Side-chain replacements in an antibody Fv designed against a MarR family regulator

The target was a MarR family DNA-binding transcriptional regulator from Pseudomonadaceae, or possibly one domain of it. The site was almost entirely helical and rich in arginine and lysine, with some acidic and hydrophobic side chains among them.

Target sequence: MEAFFFGYQAFTAKADEMLARRGLSRVHQRILFFIARHPGLSVSELLGYLGVSKQALSIPLRQLMEMHLTQSVTAEDDKRKRLLGLTAEGAKLERALRREQVKLLQRAFDESGKHAVDGWLAVNKALSGTGHAAE

Starting Fv: VH: EVKLVESGGGLVKPGGSLKLSCTASGITLELYDISWVRQIPEKRLEWVASIDTFDEIDYPDSVKGRFTISRDNVRNILYLQMSSLRSEDTALYYCARGSSFSYWGQGTLVTVSS VL: DIVMTQAAFSNPVTLGTSASISCRSTKSLLDDDDYEYLYWYLQKPGQSPQLLIYQASKRFSGVPDRFSSSGSGTDFTLRISRVEAEDVGVYYCAQDYDIEVTFGGGTKLEIK

This is the structural model for those sequences.
Amino acid sequence: MEAFFFGYQAFTAKADEMLARRGLSRVHQRILFFIARHPGLSVSELLGYLGVSKQALSIPLRQLMEMHLTQSVTAEDDKRKRLLGLTAEGAKLERALRREQVKLLQRAFDESGKHAVDGWLAVNKALSGTGHAAE
Amino acid sequence: EVKLVESGGGLVKPGGSLKLSCTASGITLELYDISWVRQIPEKRLEWVASIDTFDEIDYPDSVKGRFTISRDNVRNILYLQMSSLRSEDTALYYCARGSSFSYWGQGTLVTVSS
Amino acid sequence: DIVMTQAAFSNPVTLGTSASISCRSTKSLLDDDDYEYLYWYLQKPGQSPQLLIYQASKRFSGVPDRFSSSGSGTDFTLRISRVEAEDVGVYYCAQDYDIEVTFGGGTKLEIK
Repeated sequence: MEAFFFGYQAFTAKADEMLARRGLSRVHQRILFFIARHPGLSVSELLGYLGVSKQALSIPLRQLMEMHLTQSVTAEDDKRKRLLGLTAEGAKLERALRREQVKLLQRAFDESGKHAVDGWLAVNKALSGTGHAAE
Repeated sequence: EVKLVESGGGLVKPGGSLKLSCTASGITLELYDISWVRQIPEKRLEWVASIDTFDEIDYPDSVKGRFTISRDNVRNILYLQMSSLRSEDTALYYCARGSSFSYWGQGTLVTVSS
Repeated sequence: DIVMTQAAFSNPVTLGTSASISCRSTKSLLDDDDYEYLYWYLQKPGQSPQLLIYQASKRFSGVPDRFSSSGSGTDFTLRISRVEAEDVGVYYCAQDYDIEVTFGGGTKLEIK
């Protein structure tokens, strides 16, 4: 139990500091992440990935737009449809946050060896039921 | 035991093409950022391509548009497709694992000469 | 492009004494979150490079504690206390402040 808890704290610590310096939180990171992975994502699709209400999304998404980290464009085929994307600055931030978490993880993999990493993946797949570890 | 084994190097004329492979054992490539780094004989190291765990790819301007990095996660192989080769591409090409280049293969030599 | 500069040779040292190798970048490698994007590598004769130091000061797993790194921003120094014969080779600094990676030209450690 303690190993799982402290491992997660270590995994998130640097990204949380980077976010806090900018007045942002993990919900903002999750928004940036899903828009980065799915360019042209609709707000409805983003809600599906995040698993939150439209009300819970609206303030964080507006904050990101006001900071010029996200943008929306009108769909070519439907002028009522808004498609989400990252700005150059939003893409830079999303990648910087993810890069720090990935760097920590890859160093832990180096120190632990393949057998331990395979076991860690198997345990996380069992916990999640789907195997989401390698997003 | 981690092993990264590069292959596919050789002699090629300017303007030609060559495909390098890096076969990995003792690690699962899809869990790592993986890069190609080249070394001009007796001289400097130069990063030439990276692919991250989300399949985002980066190149320096010196090779952009001419080189393509890819990987086969099932076979655990990293590739570098090189085209429009120039004499300045002559180097020993390493694959290197991780964002910190924590392990390097032994390299495969590419010679571009008329 | 961030240019990393190293002298081609260190001052020759006697086995068992300390050596210092300098690296300078054209841009500060310290980000707004106090993270430093500097690495040190050793390439022994006839071998591939090996990672020694990451984040400017942290030793990679298996690297002896006689290796240490100091400096910040644009100026960095790798120090090797109690130099051993196995430490002979070329030392490279590198940076990945943004996505692009650049290396110094390498500094050859020489033994008297």

All structures and binding outcomes described here were computed, and none was measured. Antibody residues carry HC (heavy chain) or LC (light chain) and are numbered sequentially along each chain, while residues without a prefix belong to the target. Each candidate was built on and compared with the reference, meaning the best design up to that point.

1. HC L31M/LC Y54W/LC Y97D was far inferior to the starting design by the score. In that reference, HC L31 lay against F109 and L121, the framework residue LC Y54 rested on R107, and LC Y97 made a backbone hydrogen bond to R99. The candidate could not be placed reliably on the target, so there were no new contacts to inspect, and no single replacement could be blamed.

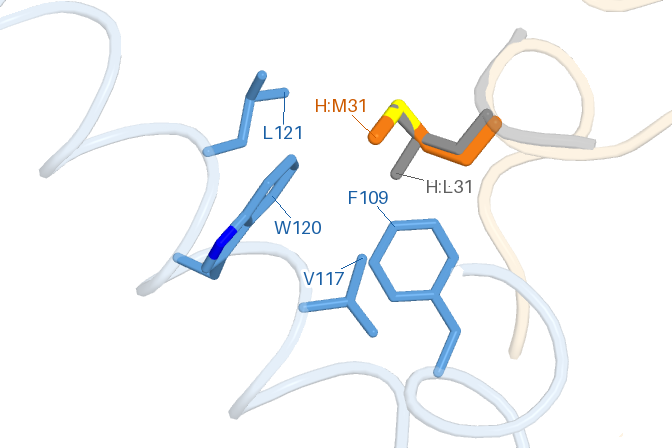
HC L31M beside target F109, V117, W120 and L121, with the old side chain in gray, the new one in orange and target residues in blue. Dashes in these pictures mark polar contacts in a single prediction; the text counts only contacts that most of the models share.

2. With HC S102G/LC Y54H/LC Y97T, computed binding went down sharply. Glycine removed the hydroxyl of HC S102, which had hydrogen-bonded to D110, and the other replacements changed residues touching R107 and R99. No dependable model of the complex emerged to show which change mattered, and the starting design remained the reference.

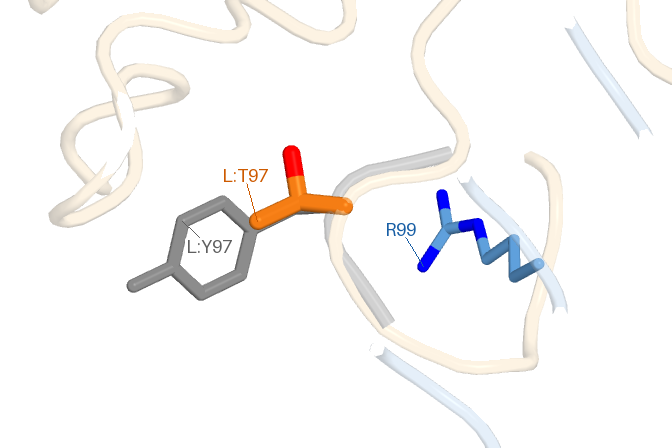
LC Y97T near target R99, with the candidate superimposed on the earlier design's pose.

3. Computed binding went up with HC L31V, which became the reference. Valine kept leucine's contacts with F109 and L121, and added one with V117 and a backbone hydrogen bond to Q106. Nearby, HC T28 gained a hydrogen bond to D118, and HC Y32 one to the backbone of D110. The shorter, branched side chain may have let CDR-H1 settle more closely on this hydrophobic patch. Farther off, HC E56 lost both an unfavorable approach to E94 and a salt bridge with R95.

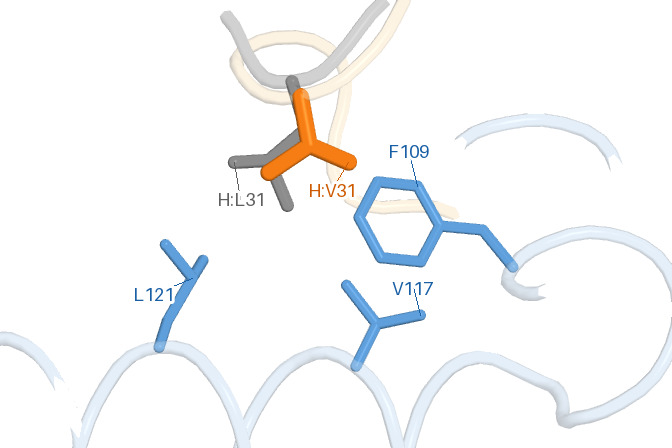
HC L31V with target F109, V117 and L121.

4. HC S99D left computed binding about level and was not kept. Serine had touched K103 and made a backbone hydrogen bond to Q106. Aspartate formed salt bridges with R99 and K103, while HC E30 reached K125 and LC Y97 reached K92. However, both HC D99 and HC D33 now lacked contact with Q106, and HC Y32 lost its bond to the D110 backbone. The added charge pairs apparently just offset those losses.

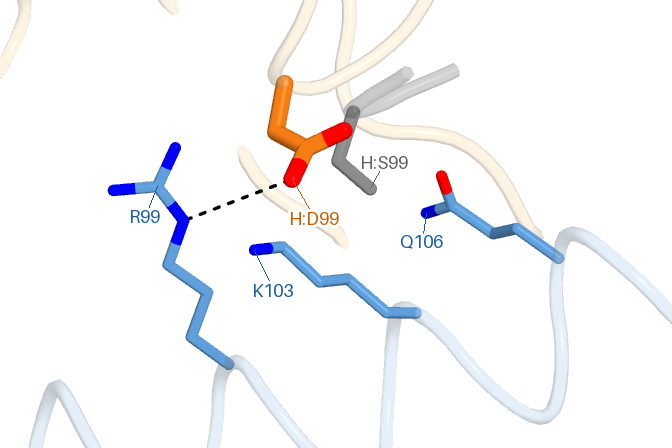
HC S99D with target R99, K103 and Q106.

5. HC G26R/HC Y32N/LC Y35M proved far inferior by the score and was discarded. HC G26 had only grazed K114, and LC Y35 had lain against K14 and E100. HC Y32 had covered Q106 and F109 while hydrogen-bonding to D110. Losing that well-connected ring was a plausible cause, as was putting arginine near a lysine, but the bound arrangement was too uncertain to check either idea.

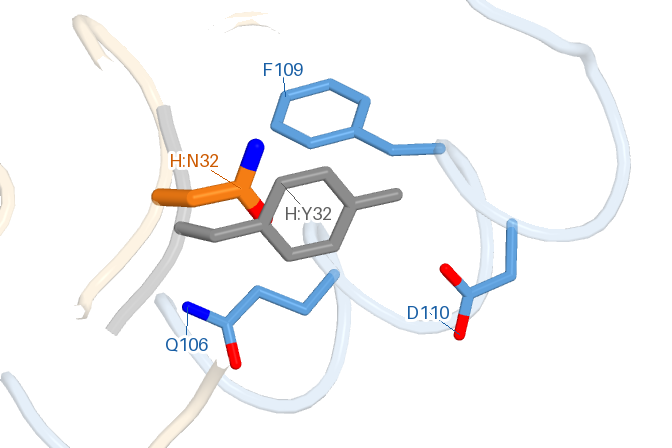
HC Y32N with target Q106, F109 and D110.

6. HC S100E sent computed binding up by a large margin and was carried forward. This CDR-H3 serine had scarcely reached R107. Glutamate lay along K103 and R107 and formed a salt bridge with the arginine. Its length and charge probably suited these basic side chains, and unlike the aspartate tried next door, it cost no contacts elsewhere.

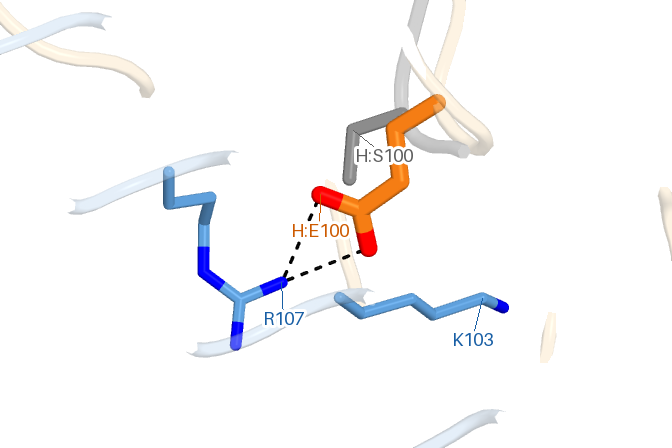
HC S100E with target K103 and R107.

7. By the score, HC F54Y roughly tied with the reference, so phenylalanine stayed. Either ring in this CDR-H2 position sat against target F33, R37 and R98, and the added hydroxyl found no evident partner. The backbone hydrogen bond from LC D32 to R21 disappeared without a clear penalty.

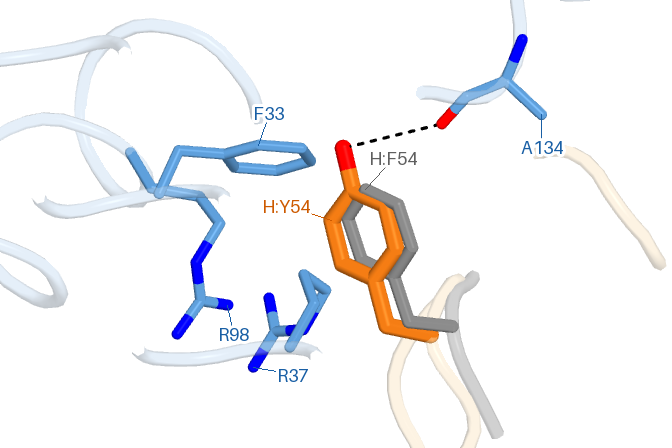
HC F54Y with target F33, R37, R98 and A134.

8. Computed binding went down with HC S102R, and the reference stood. Serine's hydrogen bond to D110 gave way to contact with R107, bringing two positive charges together. HC V31 also lost its bond to Q106, HC Y32 its bond to the D110 backbone, and HC E56 a salt bridge with R37. New contacts elsewhere with R95, D110 and K14 did not compensate. Repulsion and extra bulk likely disturbed a spot suited to a small polar residue.

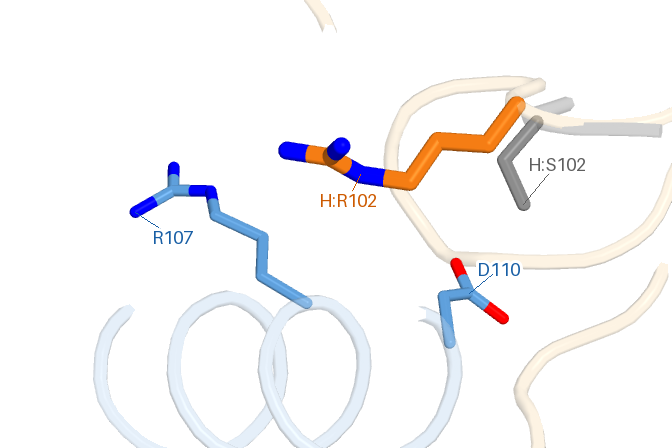
HC S102R with target R107 and D110.

9. HC L29F/LC Y35N/LC Y37H was superior by the score, and all three replacements entered the reference. Neither HC L29 nor HC F29 touched the target consistently. LC N35 kept the contact with E100 and hydrogen-bonded to K14, where tyrosine had only leaned on it. LC H37 gave up tyrosine's packing against R99 and hydrogen bond to E100, leaving only glancing contacts. Elsewhere, the R21 salt bridge passed from LC D33 to LC D34, HC T28 met V117, and HC D33 lost a backbone bond to Q106. These mixed changes did not clearly explain the gain or single out a replacement.

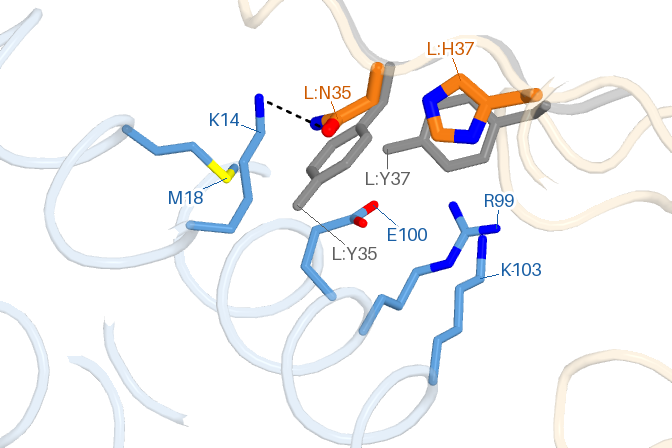
LC Y35N/LC Y37H with target K14, M18, R99, E100 and K103.

10. HC S99A/LC E36M/LC F60Y made no appreciable difference to computed binding and was set aside. HC A99 preserved the bond to Q106, as expected for a backbone interaction. LC M36, like the glutamate before it, had no lasting target contact. LC Y60 stayed against D110 and added a hydrogen bond, perhaps worth little because several HC residues already bonded to that aspartate.

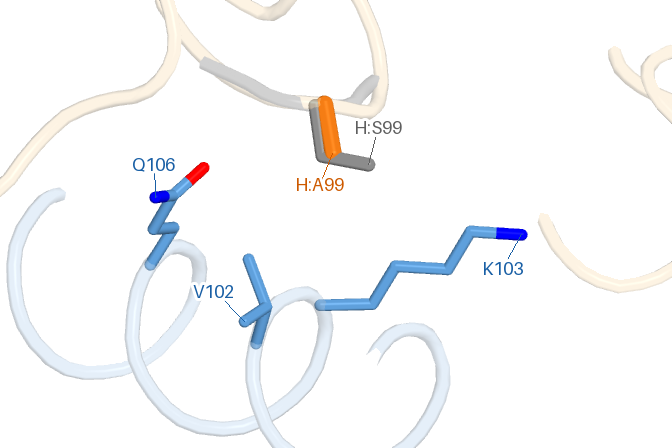
HC S99A with target V102, K103 and Q106.

11. The candidate HC R97D/LC D33L/LC Y54L was inferior by the score and was dropped. HC R97D turned a salt bridge with D110 into a close pair of negative charges. LC D33L exchanged a salt bridge with R22 for packing against E17 and R21, and LC L54 still touched R107. Despite some new contacts elsewhere, LC D34 lost its bridge to R21 and LC N35 its contact with E100. Poorer charge matching was the likely cause, although no replacement was tested alone.

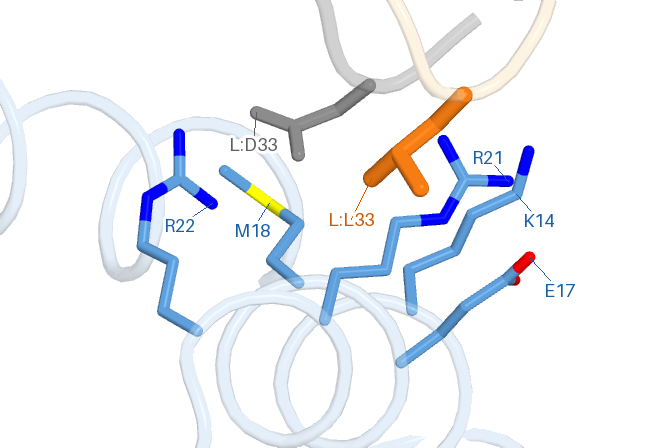
LC D33L with target K14, E17, M18, R21 and R22.

12. Computed binding held about steady with HC D55N/HC S99A/LC F60Y, leaving the reference unchanged. Neither HC D55 nor HC N55 engaged the target consistently. HC A99 again kept the backbone bond to Q106, and LC Y60 again added a hydrogen bond to D110, supporting the view that neither position depended on a hydroxyl.

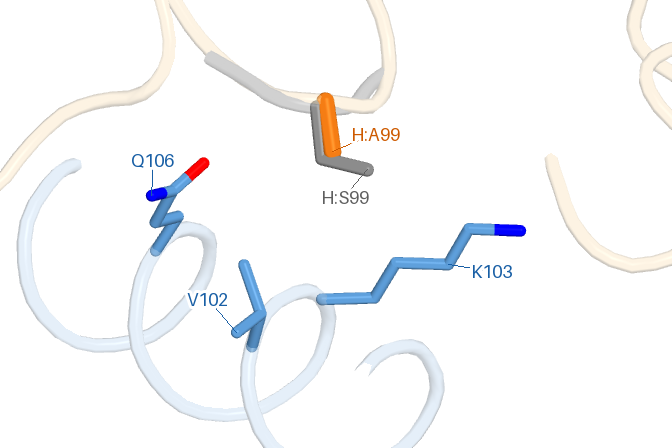
HC S99A with target V102, K103 and Q106.

13. LC S61A was on a par with the reference by the score and was not adopted. Serine in CDR-L2 had rested against E111, whereas alanine only brushed it, which suggested that this contact contributed little.

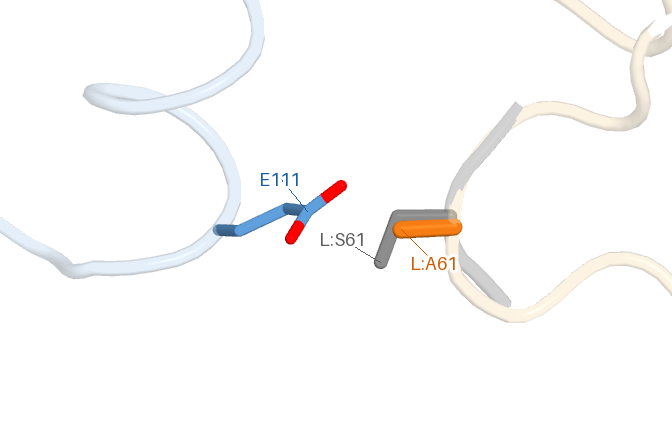
LC S61A with target E111.

14. After LC D34E, computed binding was essentially unchanged, and aspartate was retained. Glutamate kept the salt bridge with R21 and also lay against that arginine. LC D33 gained a bridge to R21 while LC D32 lost its backbone bond there, so the acidic CDR-L1 loop seemed merely to redistribute its contacts.

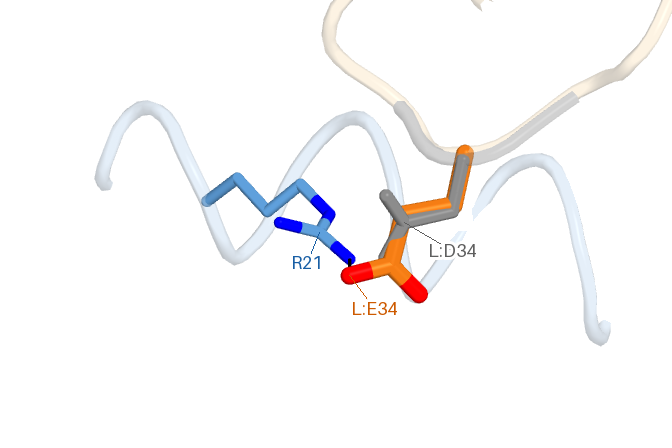
LC D34E with target R21.

The best design overall was candidate 9, carrying HC L29F/HC L31V/HC S100E/LC Y35N/LC Y37H. It was far superior to the start by the score, and its interface was predicted with confidence.

Final Fv: VH: EVKLVESGGGLVKPGGSLKLSCTASGITFEVYDISWVRQIPEKRLEWVASIDTFDEIDYPDSVKGRFTISRDNVRNILYLQMSSLRSEDTALYYCARGSEFSYWGQGTLVTVSS VL: DIVMTQAAFSNPVTLGTSASISCRSTKSLLDDDDNEHLYWYLQKPGQSPQLLIYQASKRFSGVPDRFSSSGSGTDFTLRISRVEAEDVGVYYCAQDYDIEVTFGGGTKLEIK

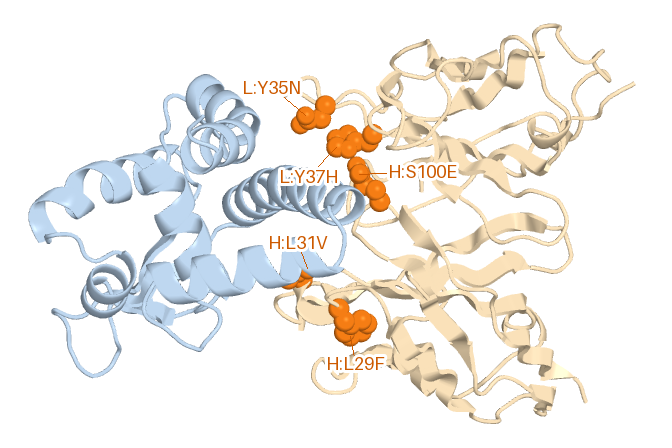
The whole final complex, with the target in pale blue, the binder in pale orange and side chains that differ from the start as orange spheres.

Against this target, the predictions favored acidic side chains that reached basic residues without displacing existing bonds. The clearest case was HC E100 against K103 and R107. The final model also paired HC D52, HC E56 and HC D58 with the R37, R95 and R98 group, LC D96 with R99 and K103, and LC D33 and LC D34 with R22 and R21. On the hydrophobic patch of F109, V117 and L121, compact HC V31 was preferred to leucine, with the HC Y32 ring alongside. Either phenylalanine or tyrosine served at HC 54, while HC F29, LC N35 and LC H37 were supported only as a set.

Around acidic D110, the predictions favored keeping positive HC R97 and small, polar HC S102. They argued against placing like charges beside R107 or D110, and against trading away bonds to Q106 for new salt bridges. Every candidate that replaced HC Y32 or LC Y54 had lower computed binding, though always alongside other replacements, so keeping both tyrosines was the cautious choice.